The surface this nanobody covers, on a TIGR02647 family protein from Methylococcaceae, takes in one face of an early helix, the long loop that follows it, the start of the next helix and a small patch near the C-terminus. All structures and binding effects described here come from computation, with nothing measured.

Target: MPFTTLQLEELHVLNHYNQPTSMTGIKIHHTATSETIAAARRLHAKGLIDKDDGGYLTDLGREVLEKLQILLSLLA

Starting nanobody: QVQLVESGGGLVQPGGSLRLSCAASGIDINNDAMGWYRQAPGKQRELVARSLAVFGTVYADSVKGRFTISRDNDKSTVYLQMNSLKPEDTAVYYCNIDYYGDDDNDIGSSWGQGTQVTVSS

Folding the sequences together gives this model.
Amino acid sequence: MPFTTLQLEELHVLNHYNQPTSMTGIKIHHTATSETIAAARRLHAKGLIDKDDGGYLTDLGREVLEKLQILLSLLA
Amino acid sequence: QVQLVESGGGLVQPGGSLRLSCAASGIDINNDAMGWYRQAPGKQRELVARSLAVFGTVYADSVKGRFTISRDNDKSTVYLQMNSLKPEDTAVYYCNIDYYGDDDNDIGSSWGQGTQVTVSS
Repeated sequence: MPFTTLQLEELHVLNHYNQPTSMTGIKIHHTATSETIAAARRLHAKGLIDKDDGGYLTDLGREVLEKLQILLSLLA
Repeated sequence: QVQLVESGGGLVQPGGSLRLSCAASGIDINNDAMGWYRQAPGKQRELVARSLAVFGTVYADSVKGRFTISRDNDKSTVYLQMNSLKPEDTAVYYCNIDYYGDDDNDIGSSWGQGTQVTVSS
């Protein structure tokens, strides 16, 4: 089954954690698009990030991101 | 601050075509979500199409098969090809980018000024 449009939005948000760019995590600002804000909330509800507007990856979130990065590097 | 410049709007008859352009000045858009939203009189702004970079594209159901978003990362520009236009497509079309904001890892948004598309006889 292909990824749904909602899942694509979630993958895009999750991929922002790809860099060690924040000592405090990532913040999805309230001025972001409603699609991005909602994707972050879904990632939080799935237990992948520790706040509904970003924050840090959970242990599960880190595992998922690592698998995503492997897929992107091999299939790019 | 990211600045977005839209162009390509206008008046067109039903069944016609238009191509909108949105140039983002001074930034690399390779990994940013960019897209088009529209707002008709008396309605809320709605998603039309978004490019999620390597993750693909998203279209509103009402435009699937008629509109195509494309991206030229070398020119930091996003396009919206609109075919088979209908009166219901009449709206102001806004370009948008979600990007890292000021302090490292904040993801915020920037919007263009809007370009009018009018589909009428």

Residues are numbered sequentially along each chain, without an antibody numbering scheme. Every substitution is in the binder, and each mutant is compared with the parent, the best design up to that point.

Is the F55->V + Y100->F mutant a gain, a loss or neutral for binding?

Prediction: A gain, and it becomes the parent. In CDR2, F55 lies against target L11, H12, N15, L68 and L72; the smaller valine keeps L11 and H12 and trades the rest for L8, which binder V58 now also reaches. In CDR3, F100 gives up the tyrosine's hydrogen bond to the backbone of target H16 but packs against both H16 and I26. Better nonpolar fit may explain the gain, though neither substitution can be credited alone.

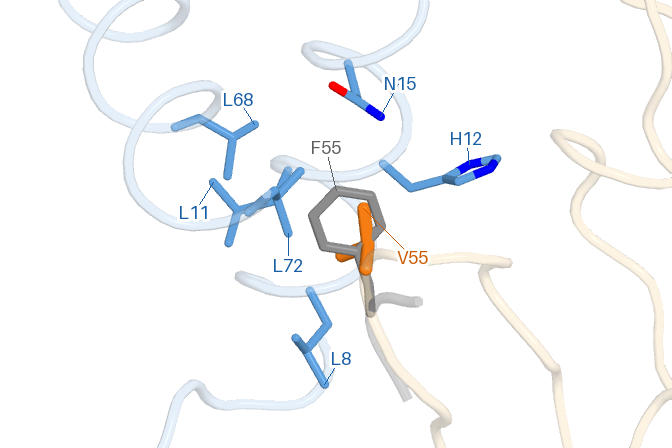
F55->V beside target L8, L11, H12, N15, L68 and L72, with the old side chain gray, the new one orange and target residues blue. Each close-up shows one of several predicted models, with close polar atoms joined by dashes; the text goes by what most predictions agree on, which may be fewer bonds.

Would R50->N + L52->A make the binder better?

Prediction: Probably not; it looks far worse, with no reliable bound arrangement. In the parent's CDR2, R50 forms a salt bridge with target E9, touches E35 and hydrogen bonds to T33 and T36, while L52 rests on L8, E9 and H12. Shortening both presumably removes charge pairing and packing together.

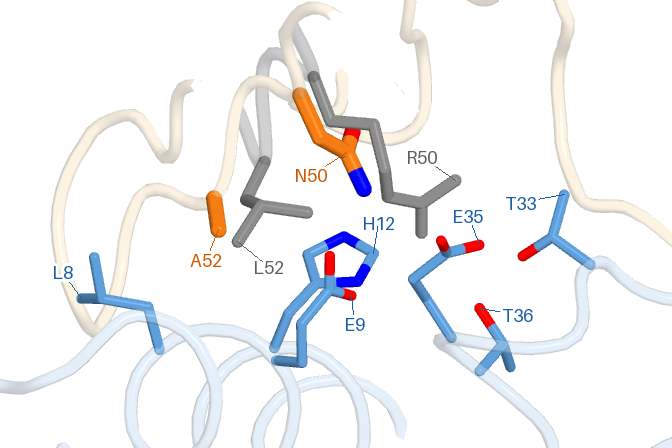
R50->N + L52->A, overlaid on the parent's pose, near target L8, E9, H12, T33, E35 and T36.

Is the R50->Y + I107->E mutant a stronger or weaker binder than the parent?

Prediction: Much weaker, and its placement is uncertain. Tyrosine cannot reproduce the salt bridge to target E9. In CDR3, I107 packs against target H16, I26 and I28 while its backbone pairs with K27 and H29, so glutamate would put a charge in a largely nonpolar spot. Either change could be responsible.

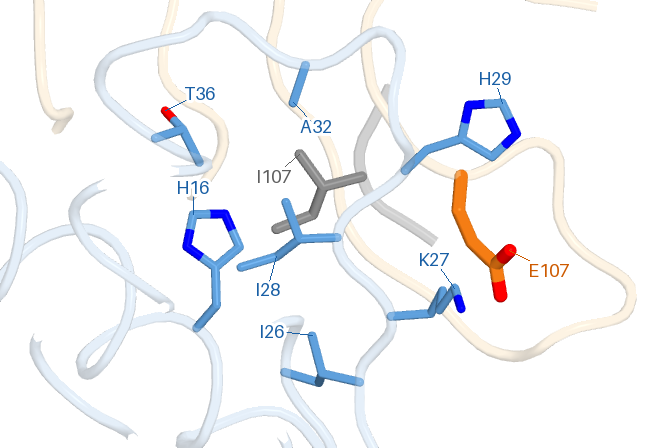
I107->E near target H16, I26, K27, I28 and H29.

Would N96->L + F100->I likely compromise the binder's hold on the target?

Prediction: Yes, likely compromising it. In CDR3, L96 packs against target T33, which asparagine only grazes, but I100 keeps H16 and loses I26. Binder R50 also loses its hydrogen bond to T33, and V58 its contact with L8. The flat ring at 100 may span this surface better than a branched chain.

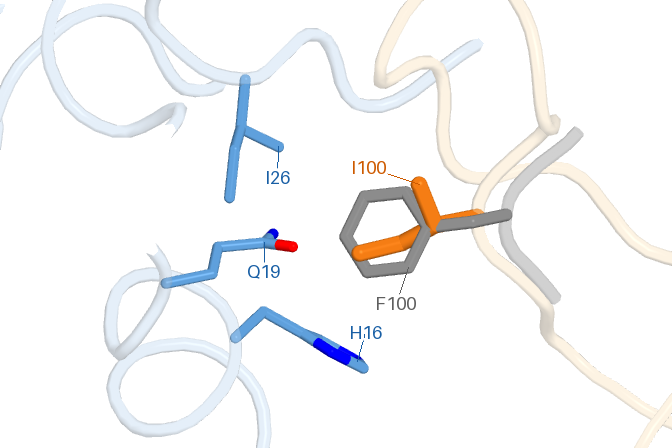
F100->I near target H16, Q19 and I26.

Should the N31->Y + V54->Y mutant be considered a downgrade from the parent?

Prediction: Yes, a downgrade. In CDR1, the backbone hydrogen bond from N31 to target H12 disappears, and the tyrosine merely brushes H12 and H16. In CDR2, Y54 only skims target L72, much as valine does, and binder V55 loses L8. The rings seem to add bulk without finding a surface to rest on.

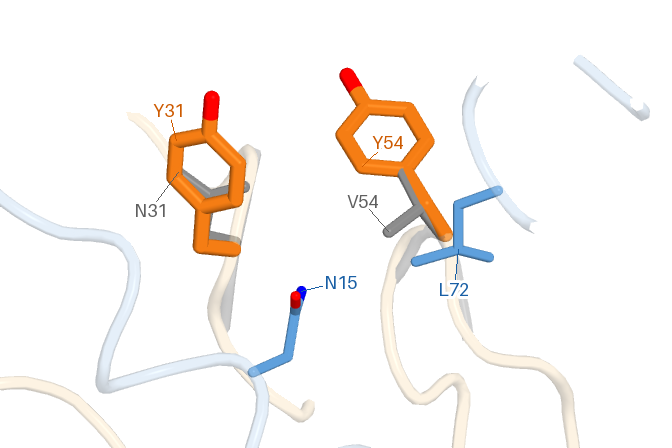
N31->Y + V54->Y with target N15 and L72.

Does D98->W disrupt the binder's association with the target?

Prediction: Yes, severely, leaving no dependable model of the complex. D98, in CDR3, hydrogen bonds to the backbone and side chain of target T33 and to T36. Tryptophan lacks the acceptor oxygens of aspartate and is probably too large for this polar niche.

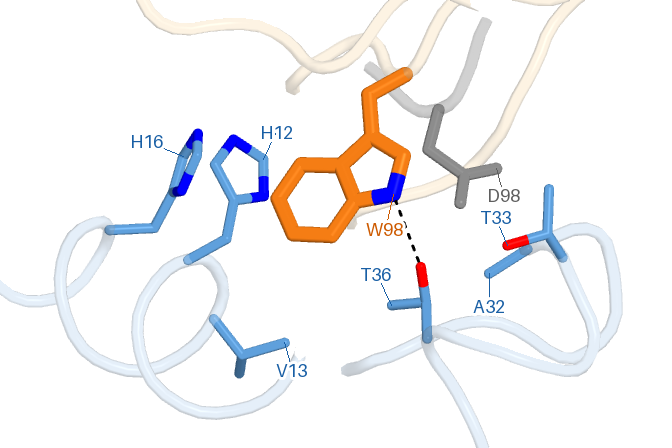
D98->W near target H12, H16, A32, T33 and T36.

Does A33->T + L52->T count as a gain, a loss or neutral for binding?

Prediction: A large loss, with no clear binding pose. Binder A33, in CDR1, sits just within reach of target H12, and L52 covers L8, E9 and H12. Threonine might crowd the first position, and it is shorter and more polar than leucine at the second; the two effects cannot be separated.

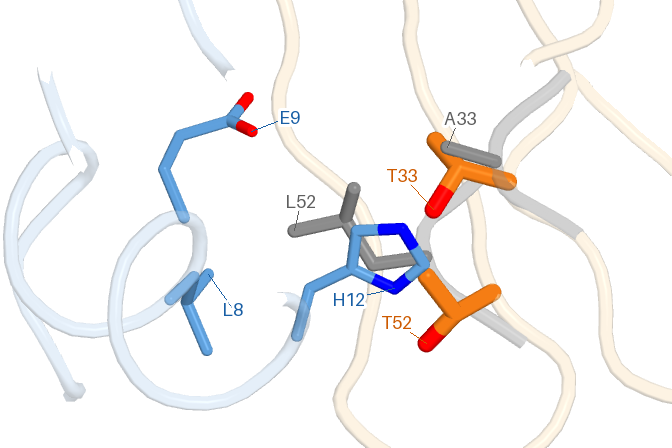
A33->T + L52->T near target L8, E9 and H12.

Would D98->Q improve the binder?

Prediction: Probably not; it looks worse. Glutamine keeps the hydrogen bonds to target T33 and T36, but its packing shifts from T33 to T36, and binder S109 loses contact with A32. Together with the tryptophan result, this suggests that the short reach or the charge of aspartate matters.

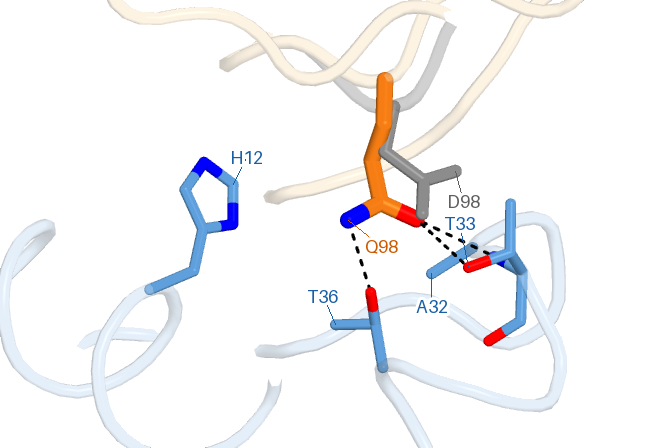
D98->Q among target H12, A32, T33 and T36.

Does the N96->Q + S109->G mutant bind more strongly or more weakly than the parent?

Prediction: More strongly, so both substitutions are kept. Q96 reaches target T33, and G109, also in CDR3, replaces serine's packing on A32 with a backbone hydrogen bond to T31. Binder D98 now packs against A32, and framework Y37 gains a hydrogen bond to T33 as R50 and D98 each give one up. Glycine may let the loops settle closer. Touching T33 from position 96 is unlikely to be the whole story, since leucine does so in a losing mutant.

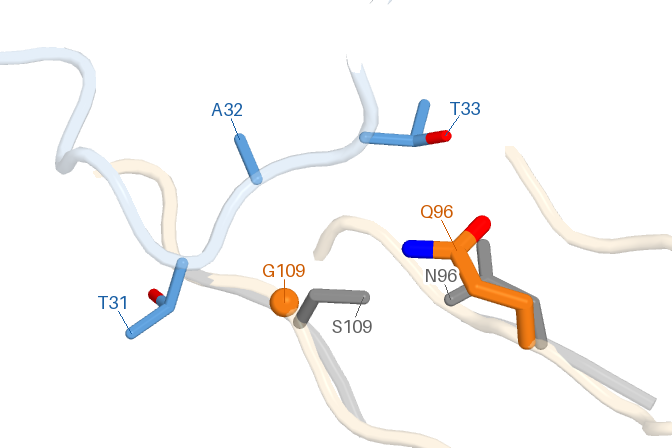
N96->Q + S109->G beside target T31, A32 and T33.

Is V54->Y + F100->Y likely to loosen the binder's hold?

Prediction: Yes, and badly. Y100 keeps the ring's current contacts with target H16, Q19 and I26 and adds a hydrogen bond to T21, but Y54 has only a glancing contact with L72, where valine now packs. Binder A33 and L52 lose backbone hydrogen bonds to target H12, while N31 gains one. Disturbance around H12 may outweigh the added bonds, though neither tyrosine is tested alone.

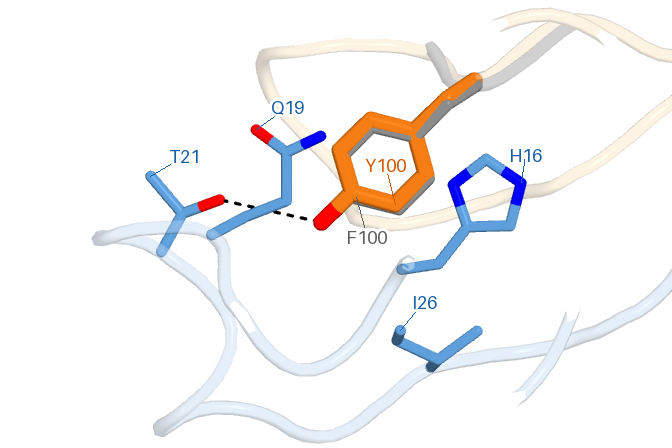
F100->Y with target H16, Q19, T21 and I26.

Would the D106->T mutant be a step down from the parent?

Prediction: No, an upgrade, and it is the new parent. Both residues at this CDR3 position pack against target K27 and H29, and threonine actually loses the hydrogen bond to H29. The contacts do not explain the improvement.

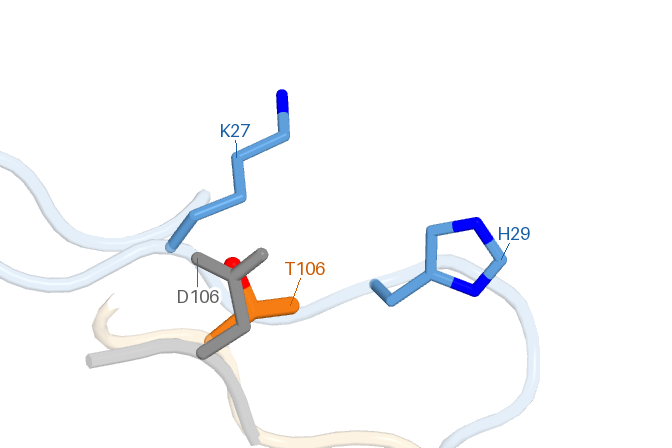
D106->T beside target K27 and H29.

Does T57->S interfere with association?

Prediction: No, association is essentially unaffected, and the parent stays. Either side chain at this CDR2 position only grazes target L8, so the missing methyl group probably contributes little.

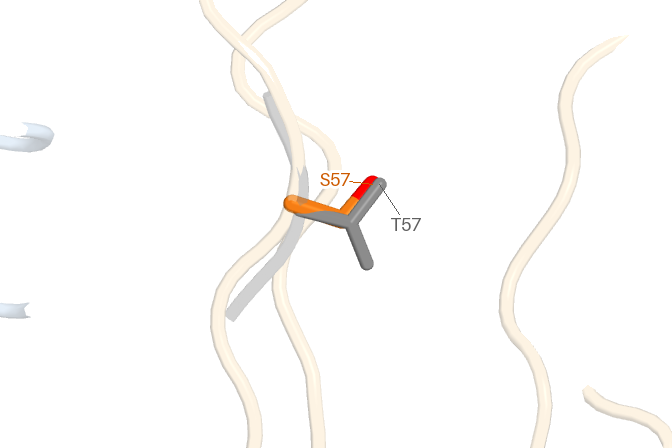
T57->S, with no target residue close enough to be drawn.

Is L52->Y + F100->M a gain, a loss or neutral for binding?

Prediction: A loss. Y52 keeps target E9 and H12 but loses L8, and M100 keeps H16 and I26 but loses Q19. Binder Y37 gives up its bond to T33 and its packing on T33 and E35, although R50 and D98 regain bonds to T33. The altered shapes may seat the binder less snugly.

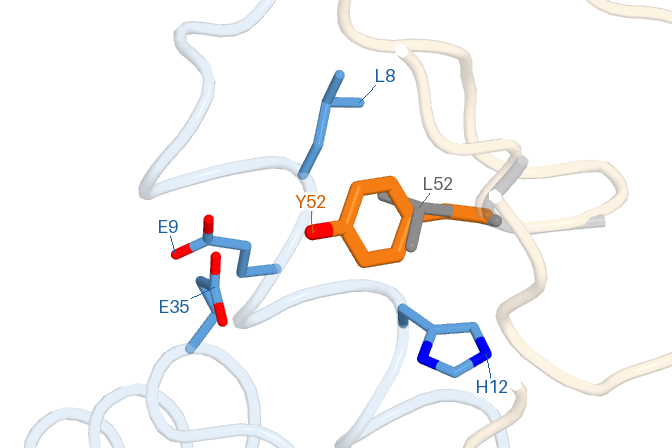
L52->Y near target L8, E9, H12 and E35.

Would I107->V make for a better binder?

Prediction: Probably not; it looks unchanged, and isoleucine is retained. Valine loses target I26 but preserves the packing on H16 and I28 and the backbone pairing with K27 and H29, while binder R50 gains packing on E9. A slightly smaller branched hydrophobe seems sufficient.

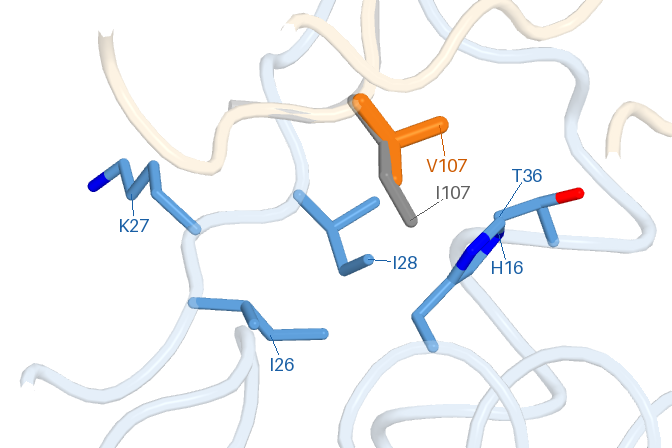
I107->V near target H16, I26, K27 and I28.

Is the D98->F + I107->V mutant stronger or weaker than the parent?

Prediction: Far weaker, with no trustworthy placement on the target. Since I107->V alone is neutral, D98->F is the likely cause. Phenylalanine brings a bulky ring and cannot make aspartate's hydrogen bonds to target T36 and the T33 backbone.

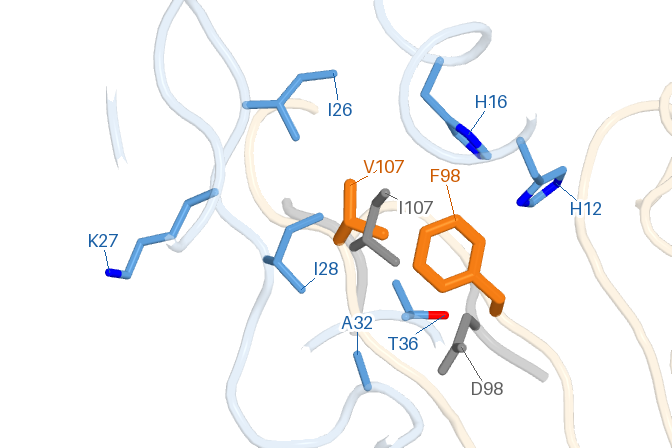
D98->F + I107->V near target H16, I26, I28, A32 and T36.

Would V58->I likely compromise the binder's grip?

Prediction: Unlikely; the grip probably stays the same, and the parent stands. In CDR2, isoleucine keeps target T5 and L8 and adds E9, against which binder R50 also packs. However, framework Y37 and L47 lose packing on target T33 and E35, respectively, so the changes may cancel.

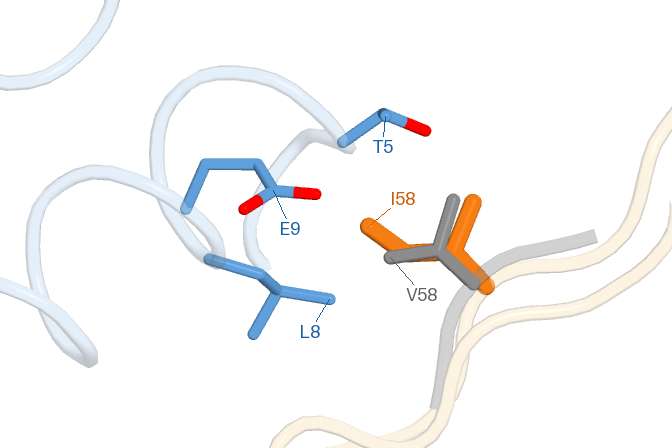
V58->I beside target T5, L8 and E9.

Should L52->S + D102->R be regarded as a downgrade?

Prediction: Yes, a steep one. Serine loses the packing on target L8 and E9 and hardly reaches H12, and binder L47 loses E35. Position 102, in CDR3, only brushes target Q19 with either charge. The missing leucine is the likelier cause, in line with the other mutants at 52, although the charge reversal may contribute.

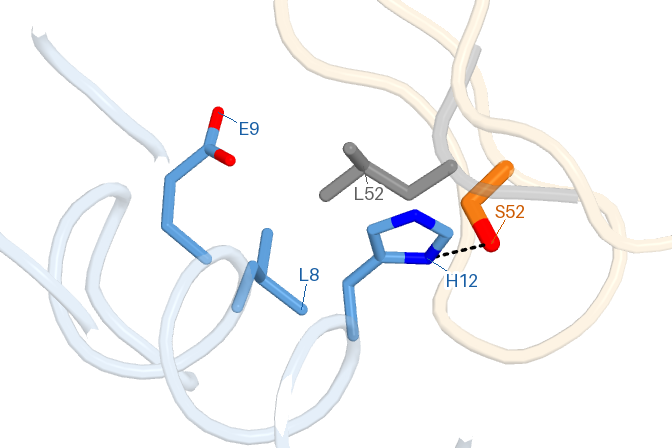
L52->S near target L8, E9 and H12.

Does V55->L disrupt association with the target?

Prediction: No, association is about the same, and valine stays. Leucine keeps target L11 and H12 and exchanges L8 for N15, while binder I107 loses I26. This patch appears to accept either aliphatic side chain.

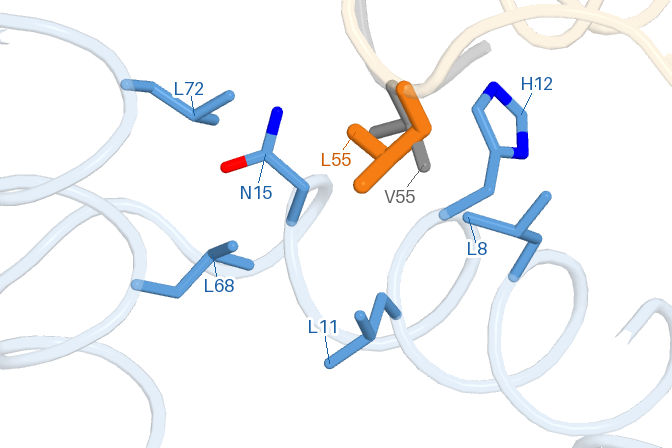
V55->L with target L8, L11, H12, N15, L68 and L72.

The best design overall carries F55->V + N96->Q + Y100->F + D106->T + S109->G. It is predicted to bind far better than the starting nanobody, through a confidently modelled interface.

Final nanobody: QVQLVESGGGLVQPGGSLRLSCAASGIDINNDAMGWYRQAPGKQRELVARSLAVVGTVYADSVKGRFTISRDNDKSTVYLQMNSLKPEDTAVYYCQIDYFGDDDNTIGGSWGQGTQVTVSS

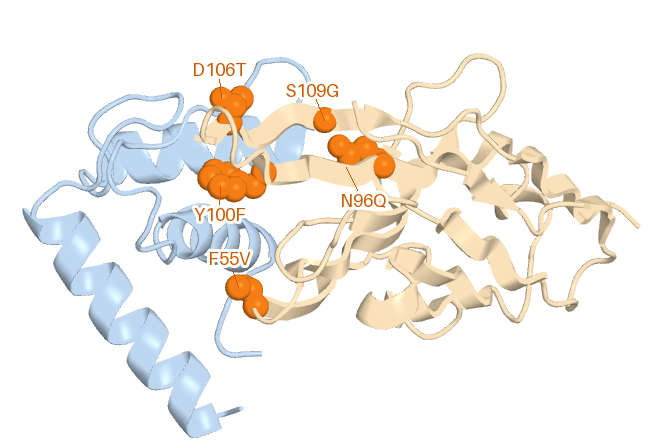
The whole final complex, with the target pale blue, the binder pale orange and the side chains that differ from the start as orange spheres.

Against the target's early helix, the predictions favor aliphatic side chains: leucine at binder 52 over L8, E9 and H12, valine or leucine at 55, and valine or isoleucine at 58. They also favor keeping binder R50, which pairs with target E9 and bonds to T36. Positions 50 and 52 are only ever changed alongside another position, but every such mutant fares worse.

Around target T33 and T36, the preference is polar. The clearest requirement is aspartate at binder 98, where glutamine falls short and aromatic rings do far worse; binder Y37 and the combination of Q96 and G109 complete this region. Along the target's loop, the predictions favor phenylalanine at binder 100, threonine at 106, and isoleucine or valine at 107, whose backbone pairs with target K27 and H29.

They argue against bulk at 98 and small residues at 52 and, less certainly, against tyrosine at 54, a charge at 107 or losing the positive charge at 50.